# Fitting a helical minibinder to an acyl carrier protein

The site on this actinomycete acyl carrier protein posed a mixed chemical problem: exposed hydrocarbon side chains lay beside acidic ones, so a binder had to cover a greasy patch without stranding the neighbouring charges.

Target sequence: MGHETDDAVVAALVEIVSCVMGIPTDKVRTDASFQNSLNIDSIGMLEVVLGIESRLQVSIPDAEIRRFADGSIEDAATWIRNELRLQGSGSREAPRSDGRGR

Starting 94-residue minibinder: SPAIKEKIEKALEEPPPDASEEKAEAVAEILAESGDERYREMAAEFMKSFEEFKSLFKKRYEKRGGKVSDPEFKEGFAQLADFFYDDLINKVAN

All structures and outcomes were computed rather than measured, with each change judged from a predicted complex. Every trial was compared with the parent sequence, the best design up to that point. Changes always refer to the binder, which met the target through helices 3 and 4.

## L56->F/L80->F/F83->L

Put simply, L56->F/L80->F/F83->L was predicted to make the binder hold far less tightly. L56 and L80 had flanked target L46, while F83 covered target S42, M45, R66 and A69. No reliable complex emerged, perhaps because the new rings crowded the centre.

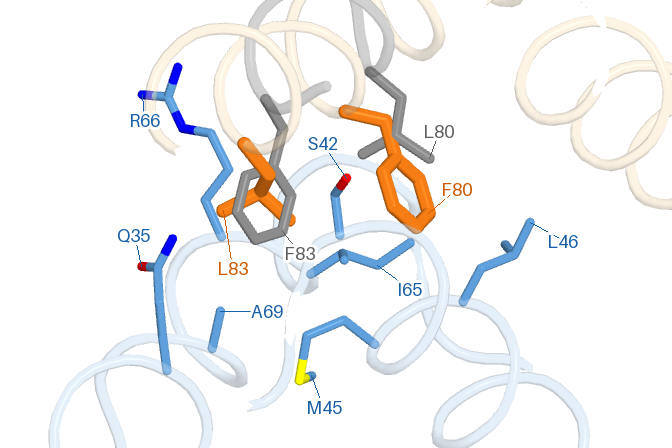
F83->L and L80->F near target M45, L46 and I65, with old side chains gray, new ones orange and target residues blue. Dashes in these pictures mark polar contacts in a single prediction; the text counts only contacts that most of the models share.

## F57->Y/R60->M/L80->R

Under F57->Y/R60->M/L80->R, predicted binding was far worse, with no dependable pose. Methionine could not replace R60's salt bridges to target E53 and D62, and R80 put charge where leucine had met target L46 and I65.

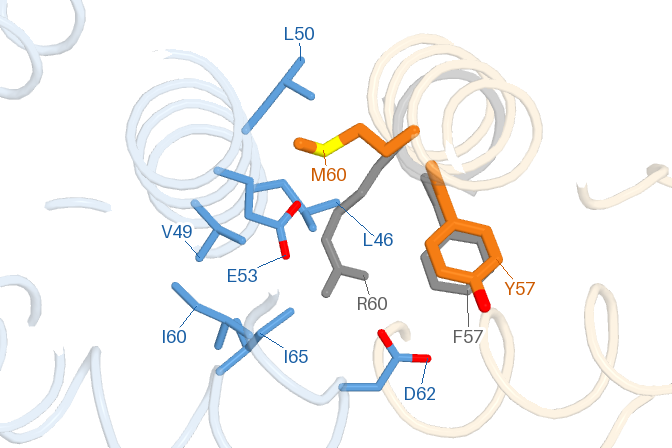
R60->M and F57->Y laid onto the parent's pose, near target E53 and D62.

## F57->Y/L80->K/F84->R

The computed verdict on F57->Y/L80->K/F84->R was much weaker binding. The placement became uncertain, plausibly because helix 4 now offered charges to hydrophobic partners, including target I43, which F84 had touched.

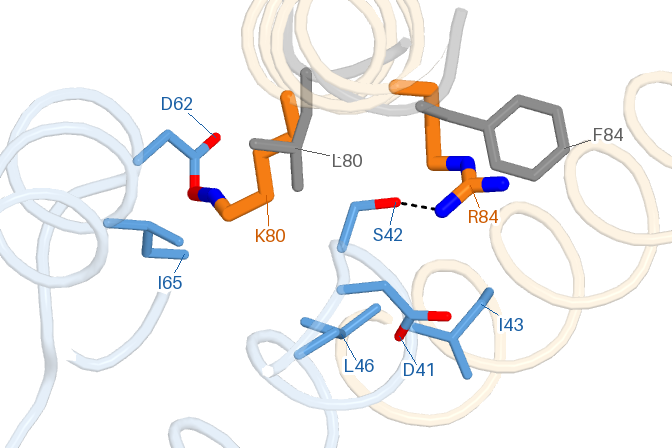
L80->K and F84->R near target I43, L46 and I65.

## F83->V/F84->K

Between the parent sequence and F83->V/F84->K, the better predicted binder was the parent by far. The variant found no convincing pose. Valine offered less reach toward target M45, and lysine replaced a ring beside target I43.

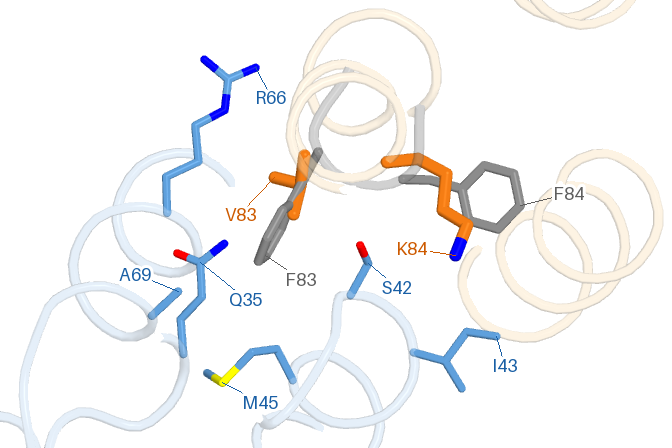
F83->V and F84->K near target S42, I43 and M45.

## F57->H/R60->Y/F84->K

With F57->H/R60->Y/F84->K, modelled binding came out far weaker, and the docking was unresolved. The changes removed both the arginine bridging target E53 and D62 and hydrophobic cover for target I43; either could have mattered.

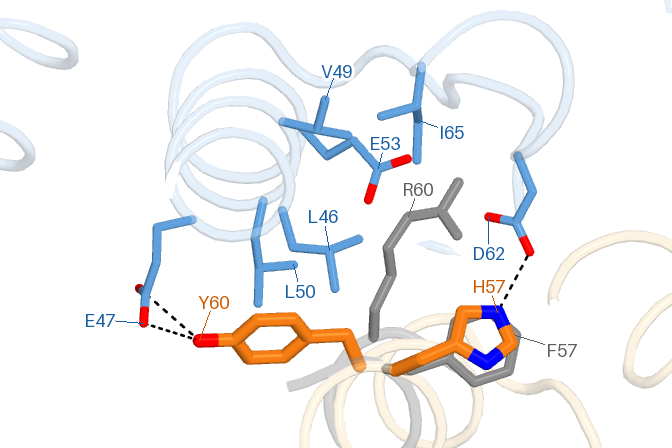
R60->Y and F57->H near target L46, E53 and D62.

## L80->A/F83->L

In short, L80->A/F83->L left predicted binding about as before, and was not kept. A80 only grazed the target, while L83 retained target S42, M45 and A69. F57 gained contact with target L46, possibly compensating. Since L83 was tolerated here, the added phenylalanines became the likelier culprits in the first trial.

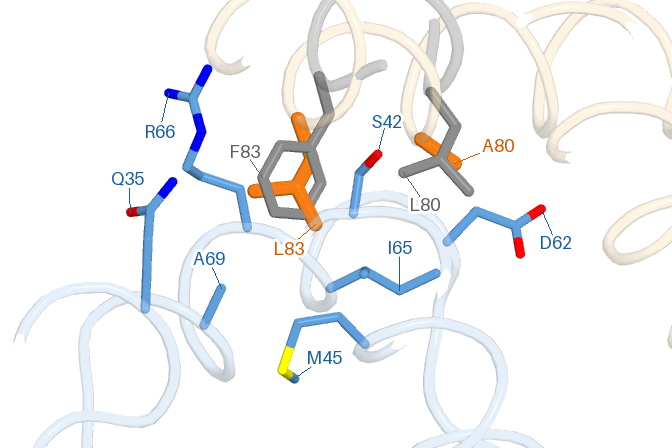
F83->L and L80->A near target M45, I65 and A69.

## S49->Y/G65->Y/L80->Y

Under S49->Y/G65->Y/L80->Y, computed binding was far worse. Y49 and the loop residue Y65 offered little contact. Y80 kept leucine's partners and hydrogen-bonded to the backbone of target S42, but helix 3 lost packing against target S42, I43 and E47, suggesting that added bulk displaced it.

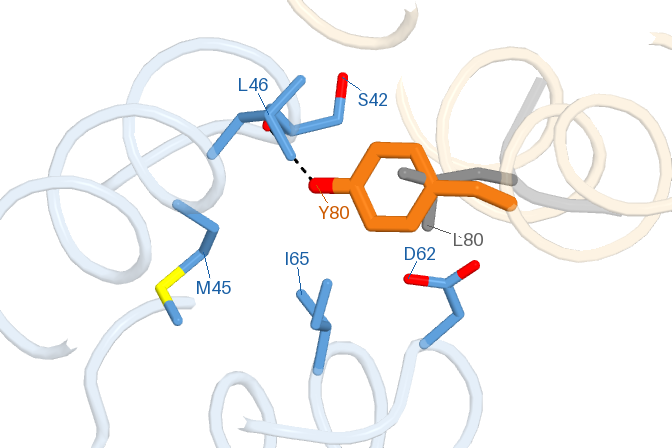
L80->Y near target S42, L46 and I65.

## F53->K/L56->I/D87->S

For F53->K/L56->I/D87->S, the verdict was sharply worsened predicted binding, without a trustworthy pose. Lysine replaced a ring lying across target S42, I43 and L46. Serine also shortened the side chain that had hydrogen-bonded to target S42.

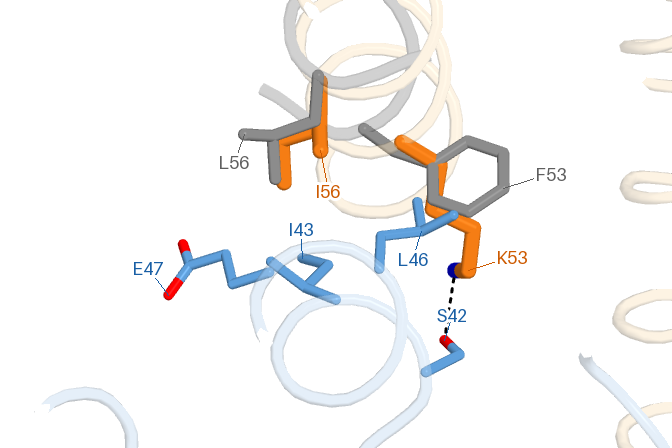
F53->K and L56->I near target I43, L46 and E47.

## K63->A/R64->Y

Of the parent sequence and K63->A/R64->Y, the parent was expected to bind better. A63 lost lysine's light touch, and Y64 traded a salt bridge with target D62 for a hydrogen bond and packing at target E53. Removing positive charge beside these acids probably hurt.

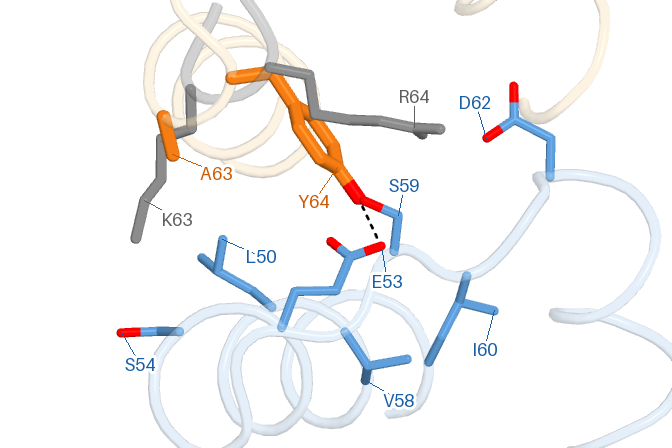
R64->Y and K63->A near target E53, S59 and D62.

## F53->M/K63->M/D87->R

With F53->M/K63->M/D87->R, predicted binding came out far below the parent's. M53 merely brushed target I43 and L46, and M63 made no lasting contact. R87 removed a like-charge pairing with target D41 but turned to target Q35, abandoning the hydrogen bonds to target S42.

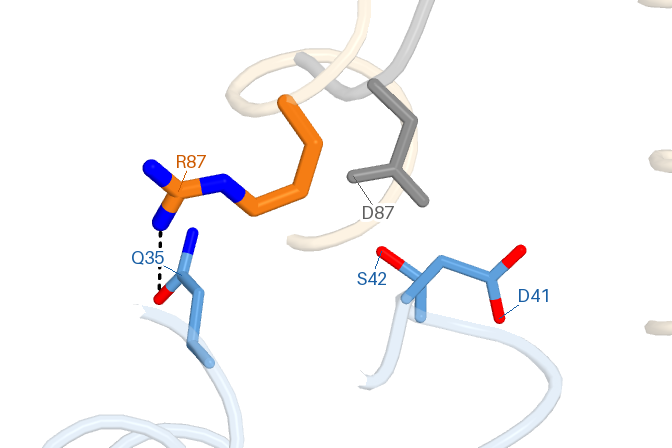
D87->R near target Q35, D41 and S42.

## E52->T/Q79->V

Put simply, E52->T/Q79->V made the binder hold more tightly in the prediction, and became the parent sequence. Threonine kept the packing on target I43 without placing a negative charge beside target E47, a plausible source of the gain. V79 added a faint touch on target D62 and A63, so credit could not be separated.

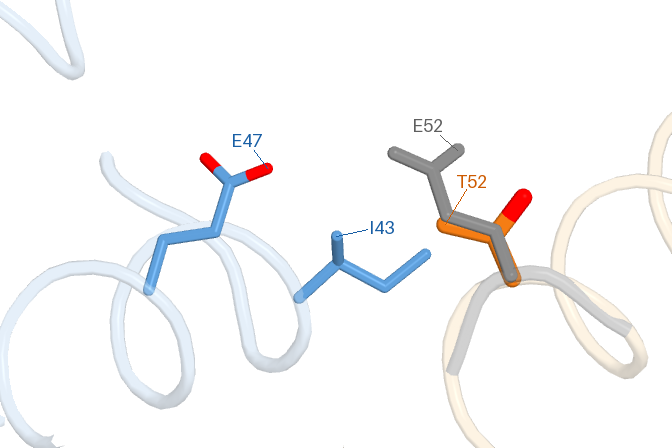
E52->T near target I43 and E47.

## L56->V/F83->A/D87->Q

Under L56->V/F83->A/D87->Q, modelled binding was far worse. V56 kept target L46 but lost E47, A83 no longer reached target M45, and Q87 let go of target S42. New packing by nearby phenylalanines apparently could not compensate.

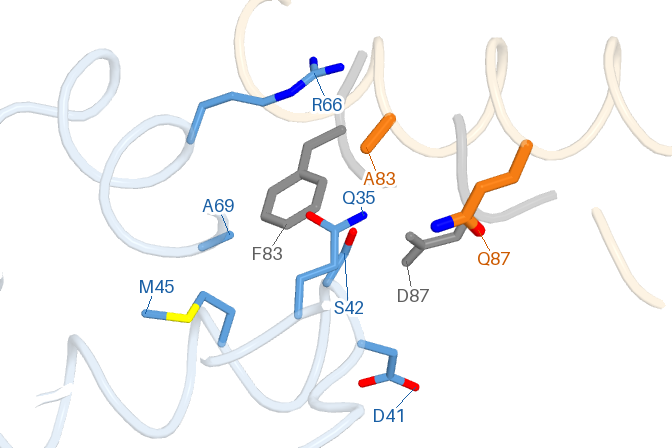
F83->A and D87->Q near target S42, M45 and R66.

## L56->F/L80->I

The predicted verdict on L56->F/L80->I was weaker binding. F56 added target I43 to its partners, and I80 added target L46. These contacts did not explain the decline, though a ring or a branched side chain may have fitted less comfortably than leucine.

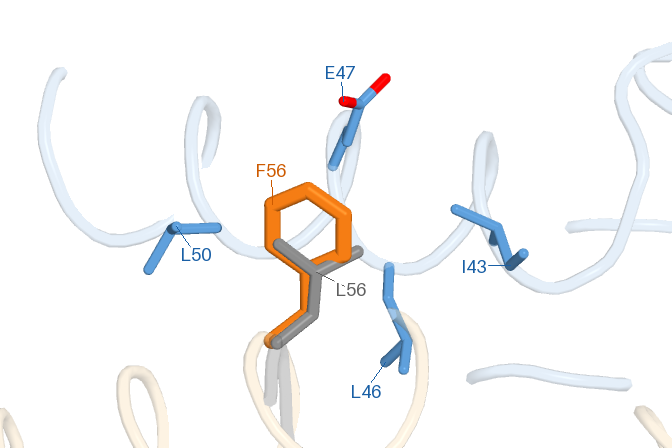
L56->F near target I43, L46 and E47.

## F53->M/F57->M/D82->E

Between the parent sequence and F53->M/F57->M/D82->E, the parent was the better computed binder. M53 lost target L46, which M57 picked up, while E82 still only skimmed target R66. T52, R60 and L80 also lost packing, suggesting that flexible methionines supported the interface less well than rings.

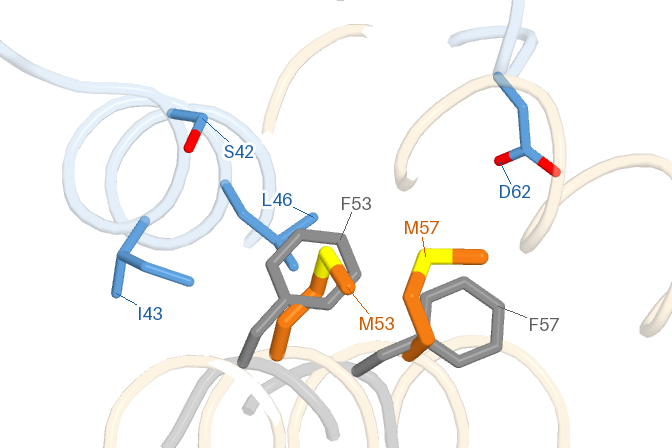
F53->M and F57->M near target I43 and L46.

## F53->Y/L56->Q/R64->M

With F53->Y/L56->Q/R64->M, predicted binding came out far weaker. Y53 retained the ring's packing, but Q56, although hydrogen-bonded to target E47, set a polar amide against target L46. M64 gave up arginine's salt bridge, by then with target E53, and its hydrogen bond to target S59.

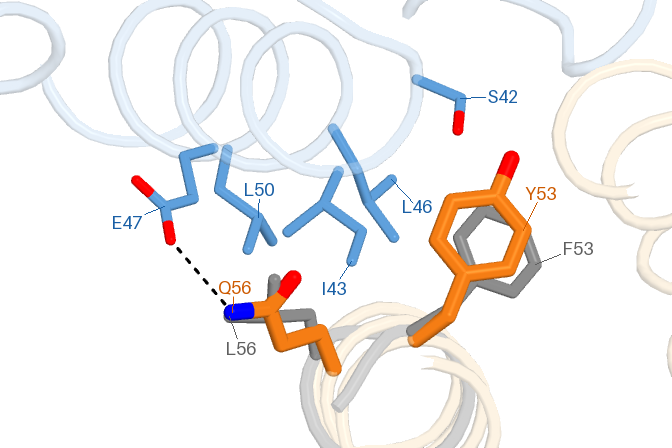
L56->Q and F53->Y near target I43, L46 and E47.

## R60->K/K63->R/F83->M

In short, R60->K/K63->R/F83->M tightened predicted binding and became the parent sequence. K60 preserved the salt bridges to target E53 and D62 and the hydrogen bond to target I60's backbone, while adding packing on target E53 and I65. R63 moved from target S54 to the backbone of E53, and M83 exchanged target A69 for I65. Together they seemed to fit more closely without sacrificing charge.

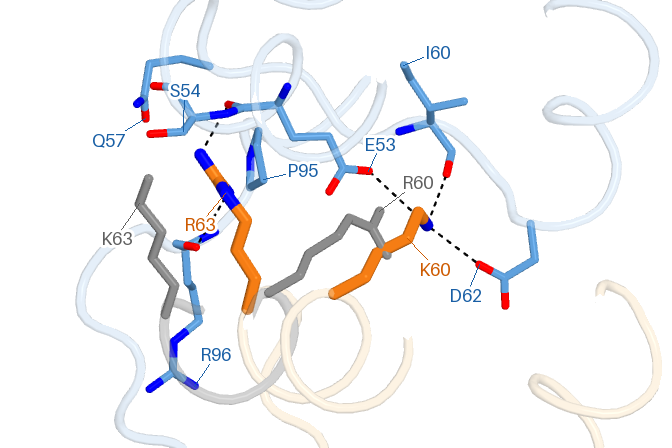
R60->K and K63->R near target E53, S54 and D62.

## G35->P/S49->D/G76->S

Under G35->P/S49->D/G76->S, computed binding was better, and all three changes were carried forward. D49 packed against target I43, which serine had only grazed. P35 stayed clear of the target, and S76 remained marginal at target D62. The contacts explained little; replacing flexible glycines may have steadied the binder.

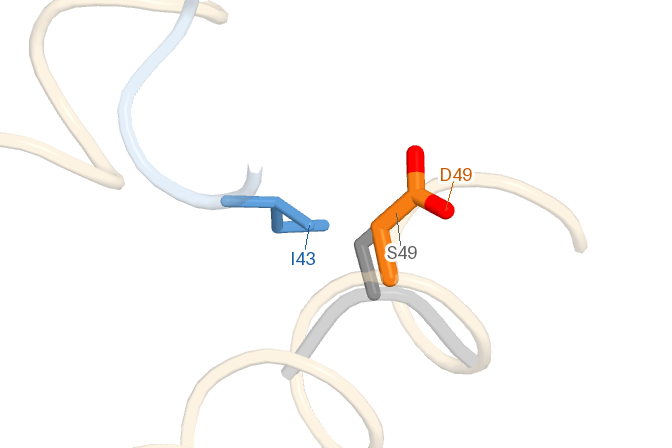
S49->D beside target I43.

## F57->W/R63->K/L80->F

For F57->W/R63->K/L80->F, the verdict was worsened predicted binding. Both larger rings reached target L46, but F80 lost target D62, and K63 swapped packing on target S54 for a hydrogen bond to target L50's backbone. Crowding was again a possible cause.

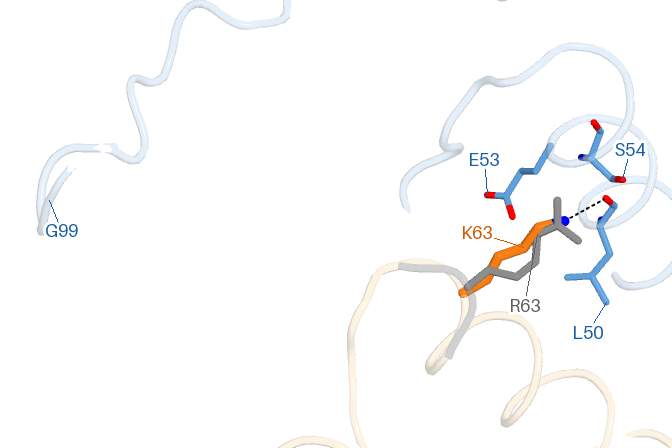
R63->K near target L50, E53 and S54.

## K60->L/A78->G/Y85->F

Of the parent sequence and K60->L/A78->G/Y85->F, neither was clearly the better predicted binder, so the parent stayed. Positions 78 and 85 made no steady contact. L60 kept packing on target V49, L50 and E53 but lost lysine's polar bonds. R64 took over bonding to target E53 and the backbone of I60, which may have covered the loss.

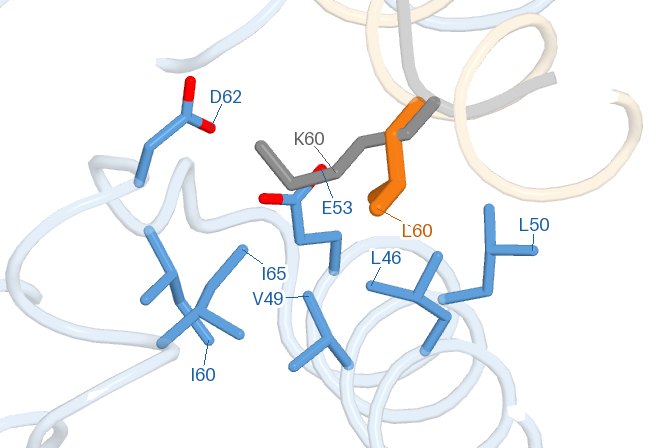
K60->L near target V49, L50, E53 and D62.

## The resulting design

The best design carried G35->P/S49->D/E52->T/R60->K/K63->R/G76->S/Q79->V/F83->M. It was predicted to bind far better than the start, with a confidently modelled interface.

Final sequence: SPAIKEKIEKALEEPPPDASEEKAEAVAEILAESPDERYREMAAEFMKDFETFKSLFKKKYERRGGKVSDPEFKESFAVLADMFYDDLINKVAN

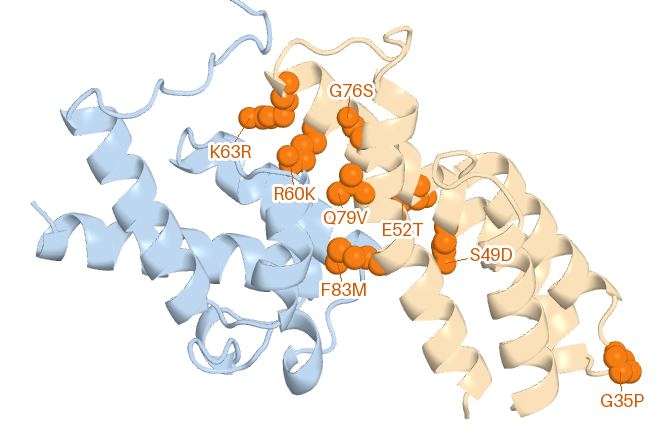
The whole final complex, with the target pale blue, the binder pale orange and changed side chains as orange spheres.

## What the predictions favored

Because changes came in groups, these preferences were inferences. Over target I43, L46 and L50, the predictions favored phenylalanine at binder position 53 and leucine at 56, with phenylalanine retained at 57 and 84. Position 80 suited leucine and tolerated alanine in one combination, whereas rings or positive charges there always accompanied losses. Position 83 suited a sizeable hydrophobe against target M45, with methionine in the best design.

Near target E53 and D62, the predictions favored positive side chains at binder positions 60, 63 and 64, although leucine was tolerated at 60 when R64 took over. They also favored neutral threonine at 52 near target E47, and keeping binder D87 hydrogen-bonded to target S42 despite the nearby target D41. The things to avoid were extra bulk at the centre, polar groups against the hydrophobic patch, and stripping positive charge from the binder's edge facing target E53 and D62.